The starting design is a nanobody that sits against a helix, a strand and the loop between them on its target, a plasmid stabilization system protein from Pseudomonadota.

Target sequence: MVLAPRALADLKRLTDFLLQADAPATAAETLPILQSGFAVLREHPLIGRKVEHDLRELVISRGRTGCVALYDYDAGRDVVVVLAVRHRREGG

Starting nanobody: DVQLVESGGGLVQPGGSLRLSCAASGRTSSIYLSGWFRQAPGKEREFIGAILGSDEITYYALSEKGRFTISRDNSKNTLYLQMNSLRPEDTAVYYCAAALEGEEGRKFDFGYWGQGTLVTVSS

Co-folded model of the target and the binder:
Amino acid sequence: MVLAPRALADLKRLTDFLLQADAPATAAETLPILQSGFAVLREHPLIGRKVEHDLRELVISRGRTGCVALYDYDAGRDVVVVLAVRHRREGG
Amino acid sequence: DVQLVESGGGLVQPGGSLRLSCAASGRTSSIYLSGWFRQAPGKEREFIGAILGSDEITYYALSEKGRFTISRDNSKNTLYLQMNSLRPEDTAVYYCAAALEGEEGRKFDFGYWGQGTLVTVSS
Repeated sequence: MVLAPRALADLKRLTDFLLQADAPATAAETLPILQSGFAVLREHPLIGRKVEHDLRELVISRGRTGCVALYDYDAGRDVVVVLAVRHRREGG
Repeated sequence: DVQLVESGGGLVQPGGSLRLSCAASGRTSSIYLSGWFRQAPGKEREFIGAILGSDEITYYALSEKGRFTISRDNSKNTLYLQMNSLRPEDTAVYYCAAALEGEEGRKFDFGYWGQGTLVTVSS
């Protein structure tokens, strides 16, 4: 599994936004929730819903905290590439 | 091994609600991920969502408005799918599926499947 530079920047942006909004408990939960989703995608890369150009999206949530991962699965190499991450409420 | 049995399917009017159940038996303590798929006639099987066996983290392929909610009752070894605001396009056979710890390498197949329950949304 590989995280693209956009996805790494997204993780930092989401964490910073939650800390700035004085939501440290939600910020502390965001990375573990995403890590659980990345682990599931490693084992089951085809569960995300297909979107444009054979990319896929997976919604990952616990309680009111949720994120969406945009990823590509290269079946020939058996590699998941996470392209972007957003908080569930950011993109609706 | 794990056995999965779905129930709760049937005929429902558009806009209605339905709750599906999936009873698990056998090596249920080894389940790390369990979830729901559906298959409409002439279409490929579609992932709906799943829940982690040791936590309440849920995963959904359908990112719409929260019409469908997955939950679990560990005391009954039962997985639920709550479906609200049903539409005719939700008509399908709904399958429960489970993946067990230590059985890796399954890319699109959780490994264990129920027989399915038919949901028909029609006036």

All structures and binding effects here are computed rather than measured. Numbering runs sequentially along each chain, without an antibody scheme.

Binder T58 and Y60 pair backbone to backbone with the target strand at S61 and V59. Nearby, CDR2 reaches target R62 and the helix, while CDR1, CDR3 and framework F47 meet the target loop from H44 to I47. Each variant is compared with the working design, the best so far.

I57R, in CDR2, is predicted to destabilize the complex severely. The isoleucine rests against target R62, whereas the arginine variant has no reliable placement. A positive charge beside R62 is probably repelled.

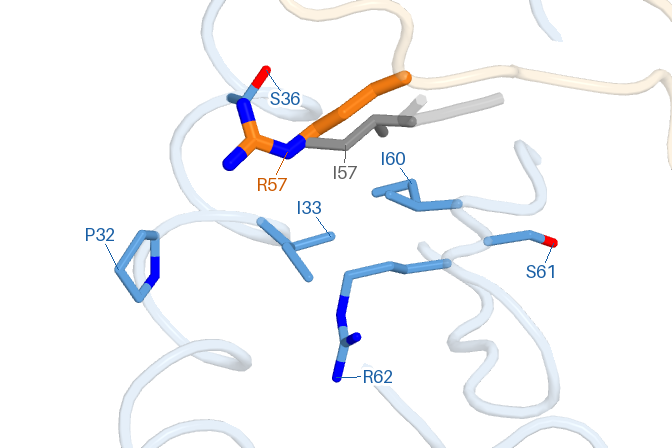
I57R with target P32, S36 and R62, showing the old side chain in gray, the new in orange and target residues in blue. Here and below, any dashes link polar atoms that lie close in one sampled model; the text goes by what most predictions agree on, which may be fewer bonds.

The CDR1 swap Y32S is expected to hurt binding. The tyrosine hydrogen-bonds to target H44, and with serine the binding arrangement becomes uncertain. Serine keeps a hydroxyl but is likely too short to span the gap.

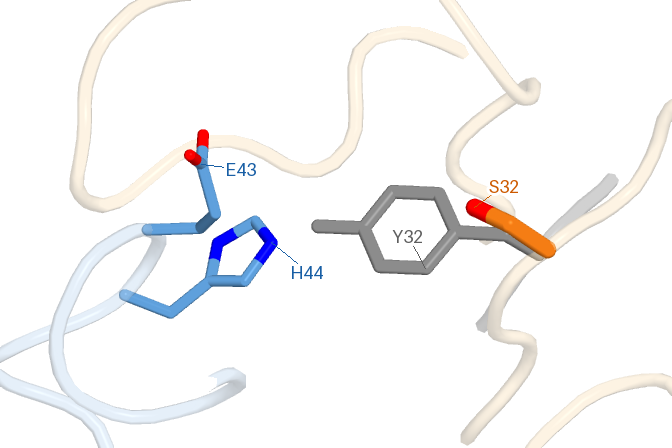
Y32S beside target E43 and H44.

Y59W, in CDR2, gives a far poorer predicted binder. The tyrosine lies between the target's helix and strand, touching S36, G37, V40, L58 and I60 and hydrogen-bonding to S36. Tryptophan yields no dependable pose, suggesting that its larger ring does not fit.

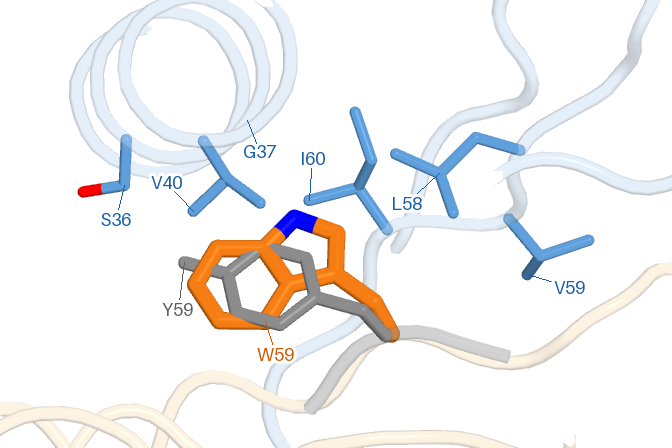
Y59W among target S36, G37, V40, L58 and I60.

In CDR3, F108L is predicted to stabilize the complex and joins the working design. Phenylalanine touches target L46, while leucine reaches both L46 and I47, perhaps because a branched side chain nests better against them. Neighboring binder K107 trades its salt bridge with target D78 for a backbone hydrogen bond to H44.

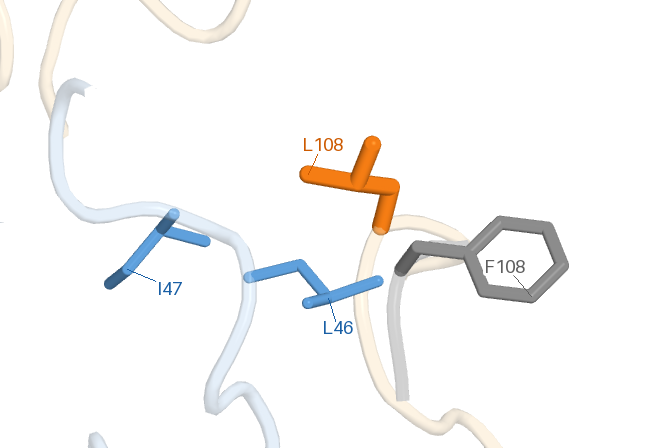
F108L against target L46 and I47.

Y59N is predicted to diminish binding sharply. The tyrosine's contacts with helix and strand give way to an uncertain arrangement. Since a smaller polar residue and a larger aromatic one both fare badly, this site seems to need something close to tyrosine's size and shape.

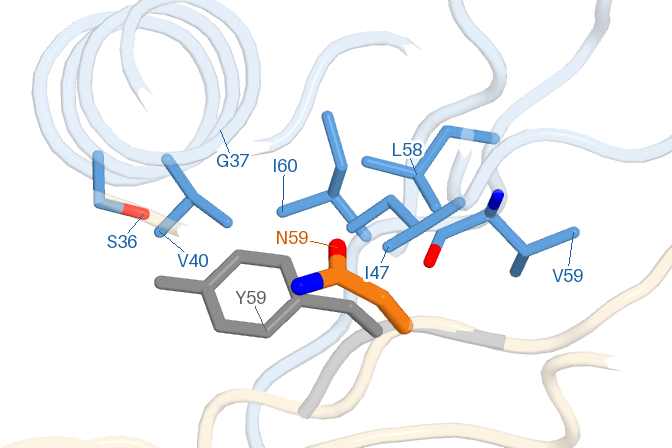
Y59N, laid onto the earlier design's pose, with target G37, V40, L58 and I60.

The CDR3 swap A99H is expected to help and is carried forward. Alanine only grazes target H44, but histidine lies against E43 and H44 and hydrogen-bonds to the latter. Binder Y32 loses its own bond to H44, so histidine appears to take over that role while filling more space.

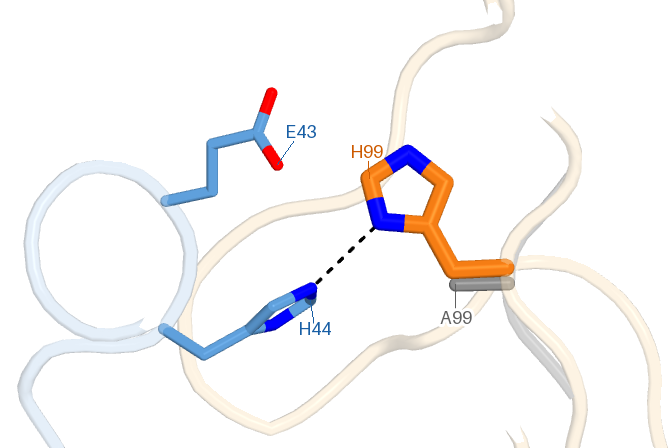
A99H next to target E43 and H44.

Y32W leaves predicted binding about the same, and tyrosine stays. In the working design, Y32 now merely brushes target A39, V40 and E43, while tryptophan settles against them. Closer contact with the helix evidently does not guarantee a gain.

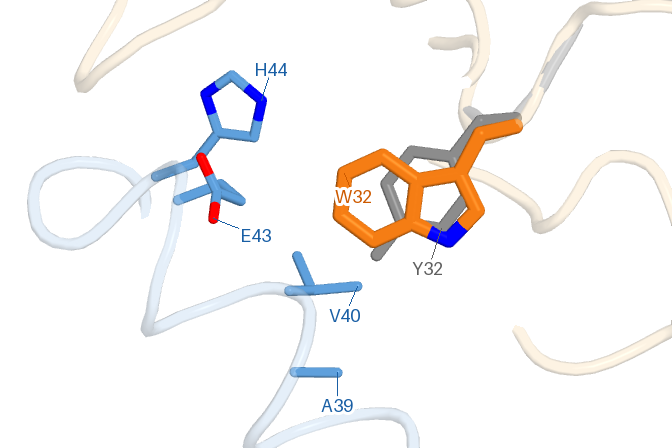
Y32W near target A39, V40, E43 and H44.

G105Y, in CDR3, makes a better predicted binder and becomes the working design. Like the glycine, the tyrosine hardly reaches target E43 and H44, so its own contacts do not explain the result. Elsewhere, binder Y32 gains packing and a hydrogen bond with target E43, binder I57 meets target P32, and binder Y59 lets go of target S36. Replacing a flexible glycine may reshape CDR3 and adjust how the nanobody sits.

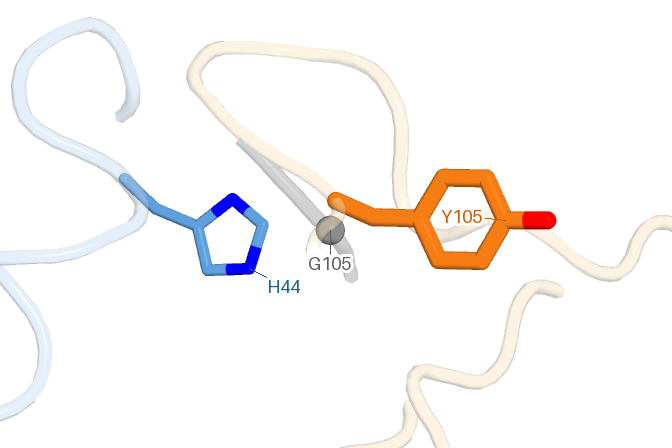
G105Y beside target H44.

L33Y, in CDR1, is predicted to destabilize the complex greatly. Leucine rests on target V40, and tyrosine keeps that contact while adding packing on H44 and a hydrogen bond to E43. However, binder Y32 loses target E43 and binder I57 loses target P32. The bulkier ring may make its contacts by displacing more useful ones.

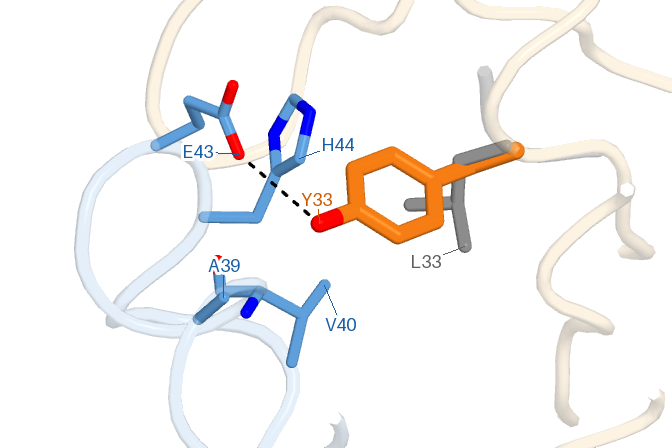
L33Y with target V40, E43 and H44.

I57T is expected to hurt badly. Isoleucine lies against target P32 and R62, whereas threonine only skims S36, I60, S61 and R62. Hydrogen bonds from binder Y32 to target E43 and from binder Y59 to the target G37 backbone also disappear. Together with I57R, this suggests a need for nonpolar bulk.

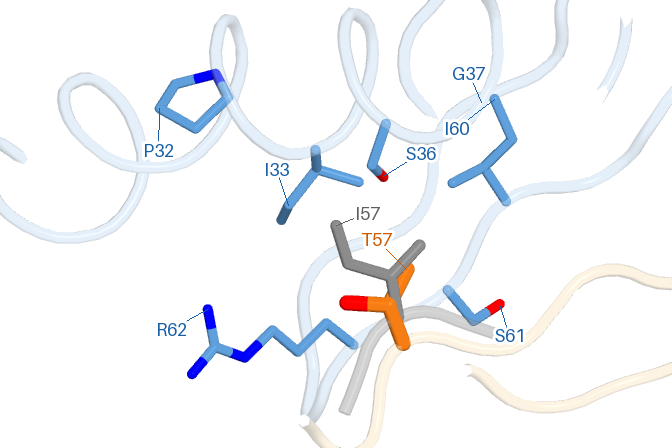
I57T among target P32, S36, I60 and R62.

With T58G, in CDR2, the nanobody is a much poorer predicted binder. The backbone bond to target S61 survives, but binder L33 leaves target V40, binder I57 leaves target P32, and binder Y59 moves its hydrogen bond from target G37 to S36. Threonine favors an extended strand, so glycine may loosen this segment.

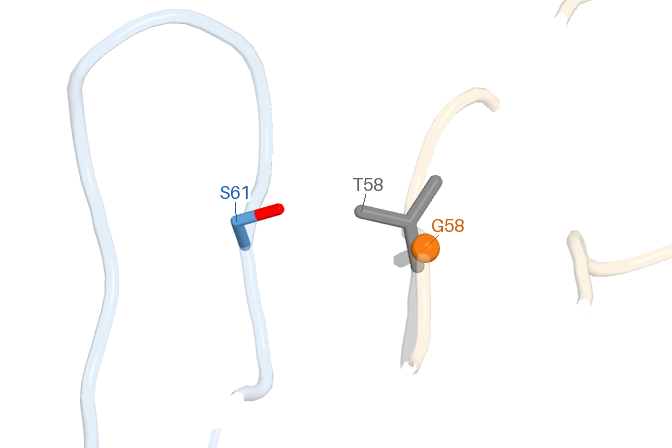
T58G opposite target S61.

H99P is predicted to diminish binding steeply. Histidine touches target E43 and hydrogen-bonds to H44, while the proline variant cannot be placed with confidence. Proline's side chain cannot make that bond, and its ring may distort the base of CDR3.

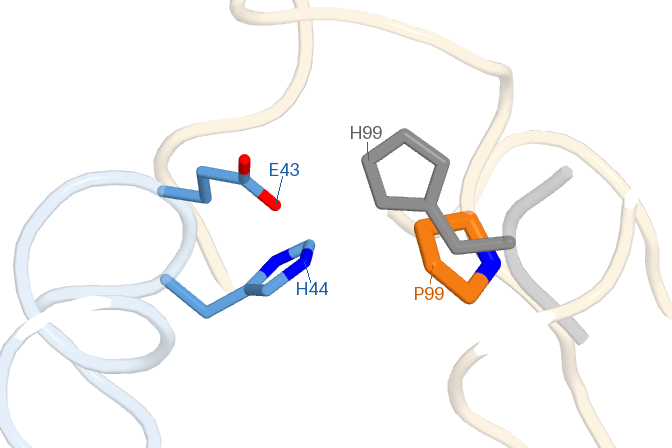
H99P near target E43 and H44.

The CDR3 swap F110Q is predicted to destabilize the complex strongly. Phenylalanine leans on target H44, and no trustworthy pose emerges with glutamine. A flexible amide is probably a poor substitute for a flat, nonpolar face against the histidine ring.

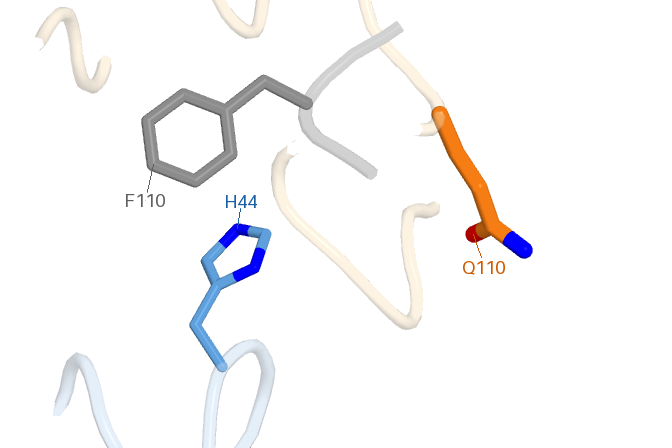
F110Q, laid onto the earlier design's pose, beside target H44.

E56D, in CDR2, is expected to hurt a great deal. Both acids make only glancing contact with target S61 and R62, so direct contacts offer little explanation. Binder Y32 loses target E43, and binder I57 slides from target P32 to I33, hinting that the shorter side chain alters the loop's shape.

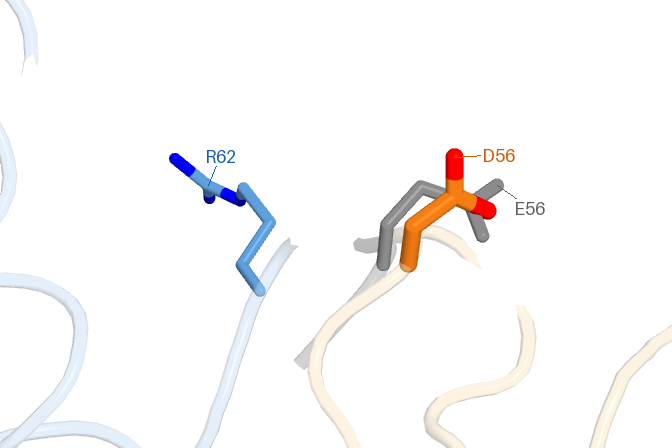
E56D near target R62.

Y105K yields a far poorer predicted binder. Tyrosine brushes target E43 and H44, and lysine brushes only E43. Although binder S63 gains a hydrogen bond to target R49, the contacts of binder Y32 and I57 that arrived with G105Y vanish. Simply replacing glycine therefore seems insufficient, and the ring itself may matter.

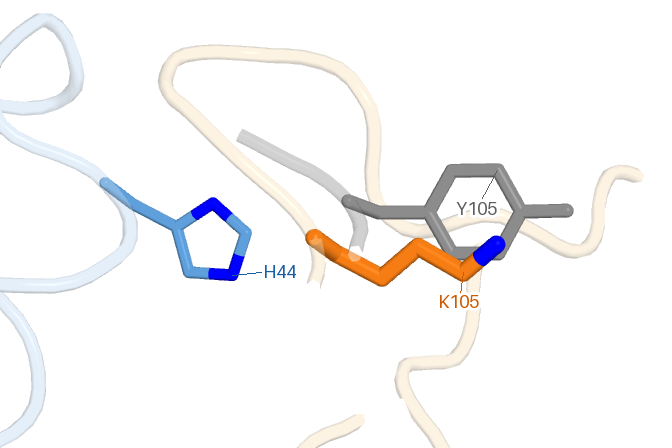
Y105K next to target H44.

F110I is predicted to diminish binding markedly. Without phenylalanine's ring on target H44, the placement is again uncertain. Isoleucine is hydrophobic yet suffers as glutamine does, which points to a need for aromatic shape or reach.

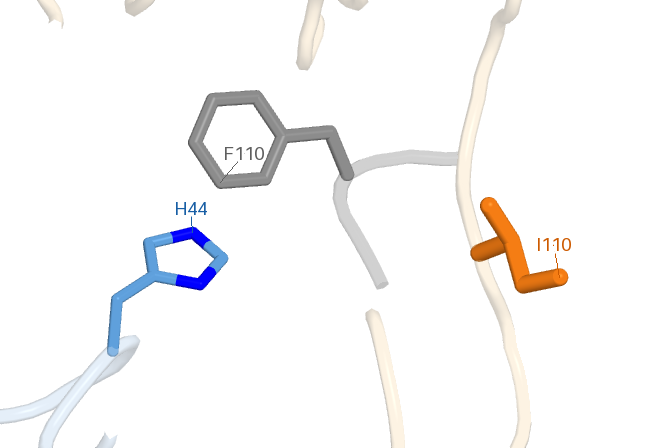
F110I, laid onto the earlier design's pose, with target H44.

In CDR3, R106H is expected to hurt severely. Arginine forms a salt bridge with target D78 and a hydrogen bond to the R42 backbone, while histidine holds no consistent contact. Being shorter and mostly neutral, it probably lacks both the reach and the charge.

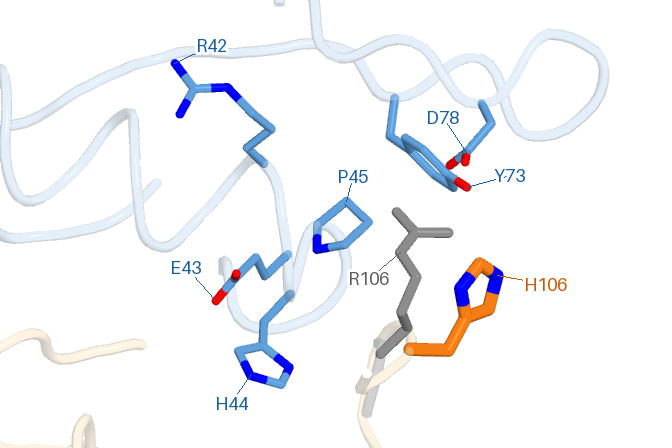
R106H with target R42, Y73 and D78.

The CDR2 swap D55S is predicted to destabilize the complex substantially. Aspartate forms a salt bridge with target R62, but serine finds no lasting partner. Binder Y32 and I57 also lose target E43 and P32, respectively, so the charge pair may help anchor the whole pose.

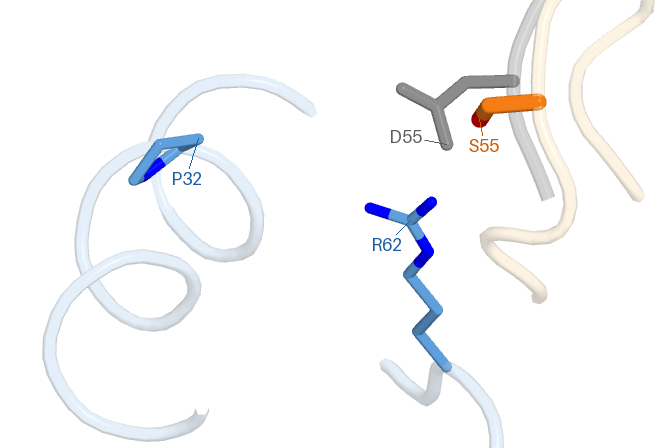
D55S near target P32 and R62.

The best design overall carries A99H/G105Y/F108L and is a far better predicted binder than the start.

Final nanobody: DVQLVESGGGLVQPGGSLRLSCAASGRTSSIYLSGWFRQAPGKEREFIGAILGSDEITYYALSEKGRFTISRDNSKNTLYLQMNSLRPEDTAVYYCAAHLEGEEYRKLDFGYWGQGTLVTVSS

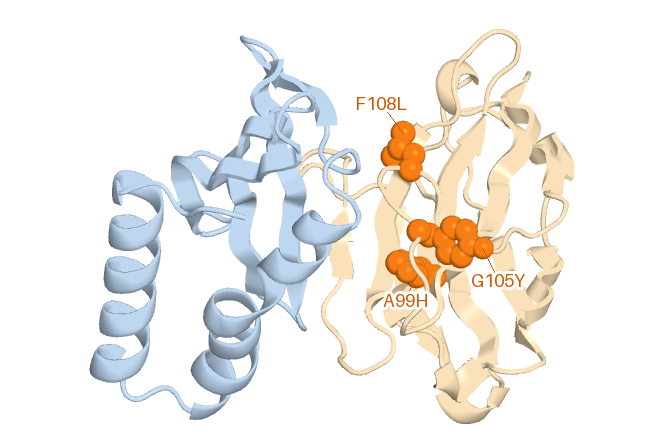
The final complex, with the target pale blue, the binder pale orange and the side chains of A99H/G105Y/F108L as orange spheres.

Along the target's strand and adjoining helix, the predictions favor a binder with an acid at 55 and nonpolar bulk at 57, both meeting target R62. They also favor a strand-forming threonine at 58, whose backbone pairs with the target as Y60's does, and tyrosine at 59. In CDR1, leucine suits position 33, and either tyrosine or tryptophan serves at 32.

Around the target's loop, the predictions favor binder histidine at 99 and phenylalanine at 110 for target H44, arginine at 106 for target D78, and leucine at 108 for target L46 and I47. Binder Y105 and E56 are preferred despite scant contact, possibly because they shape their loops. The predictions argue against positive charge at binder positions 57 or 105, extra bulk at 33 or 59, small polar residues at 32, 57 or 59, glycine at 58, proline at 99, and giving up the ring at 110 or the salt bridges at 55 and 106.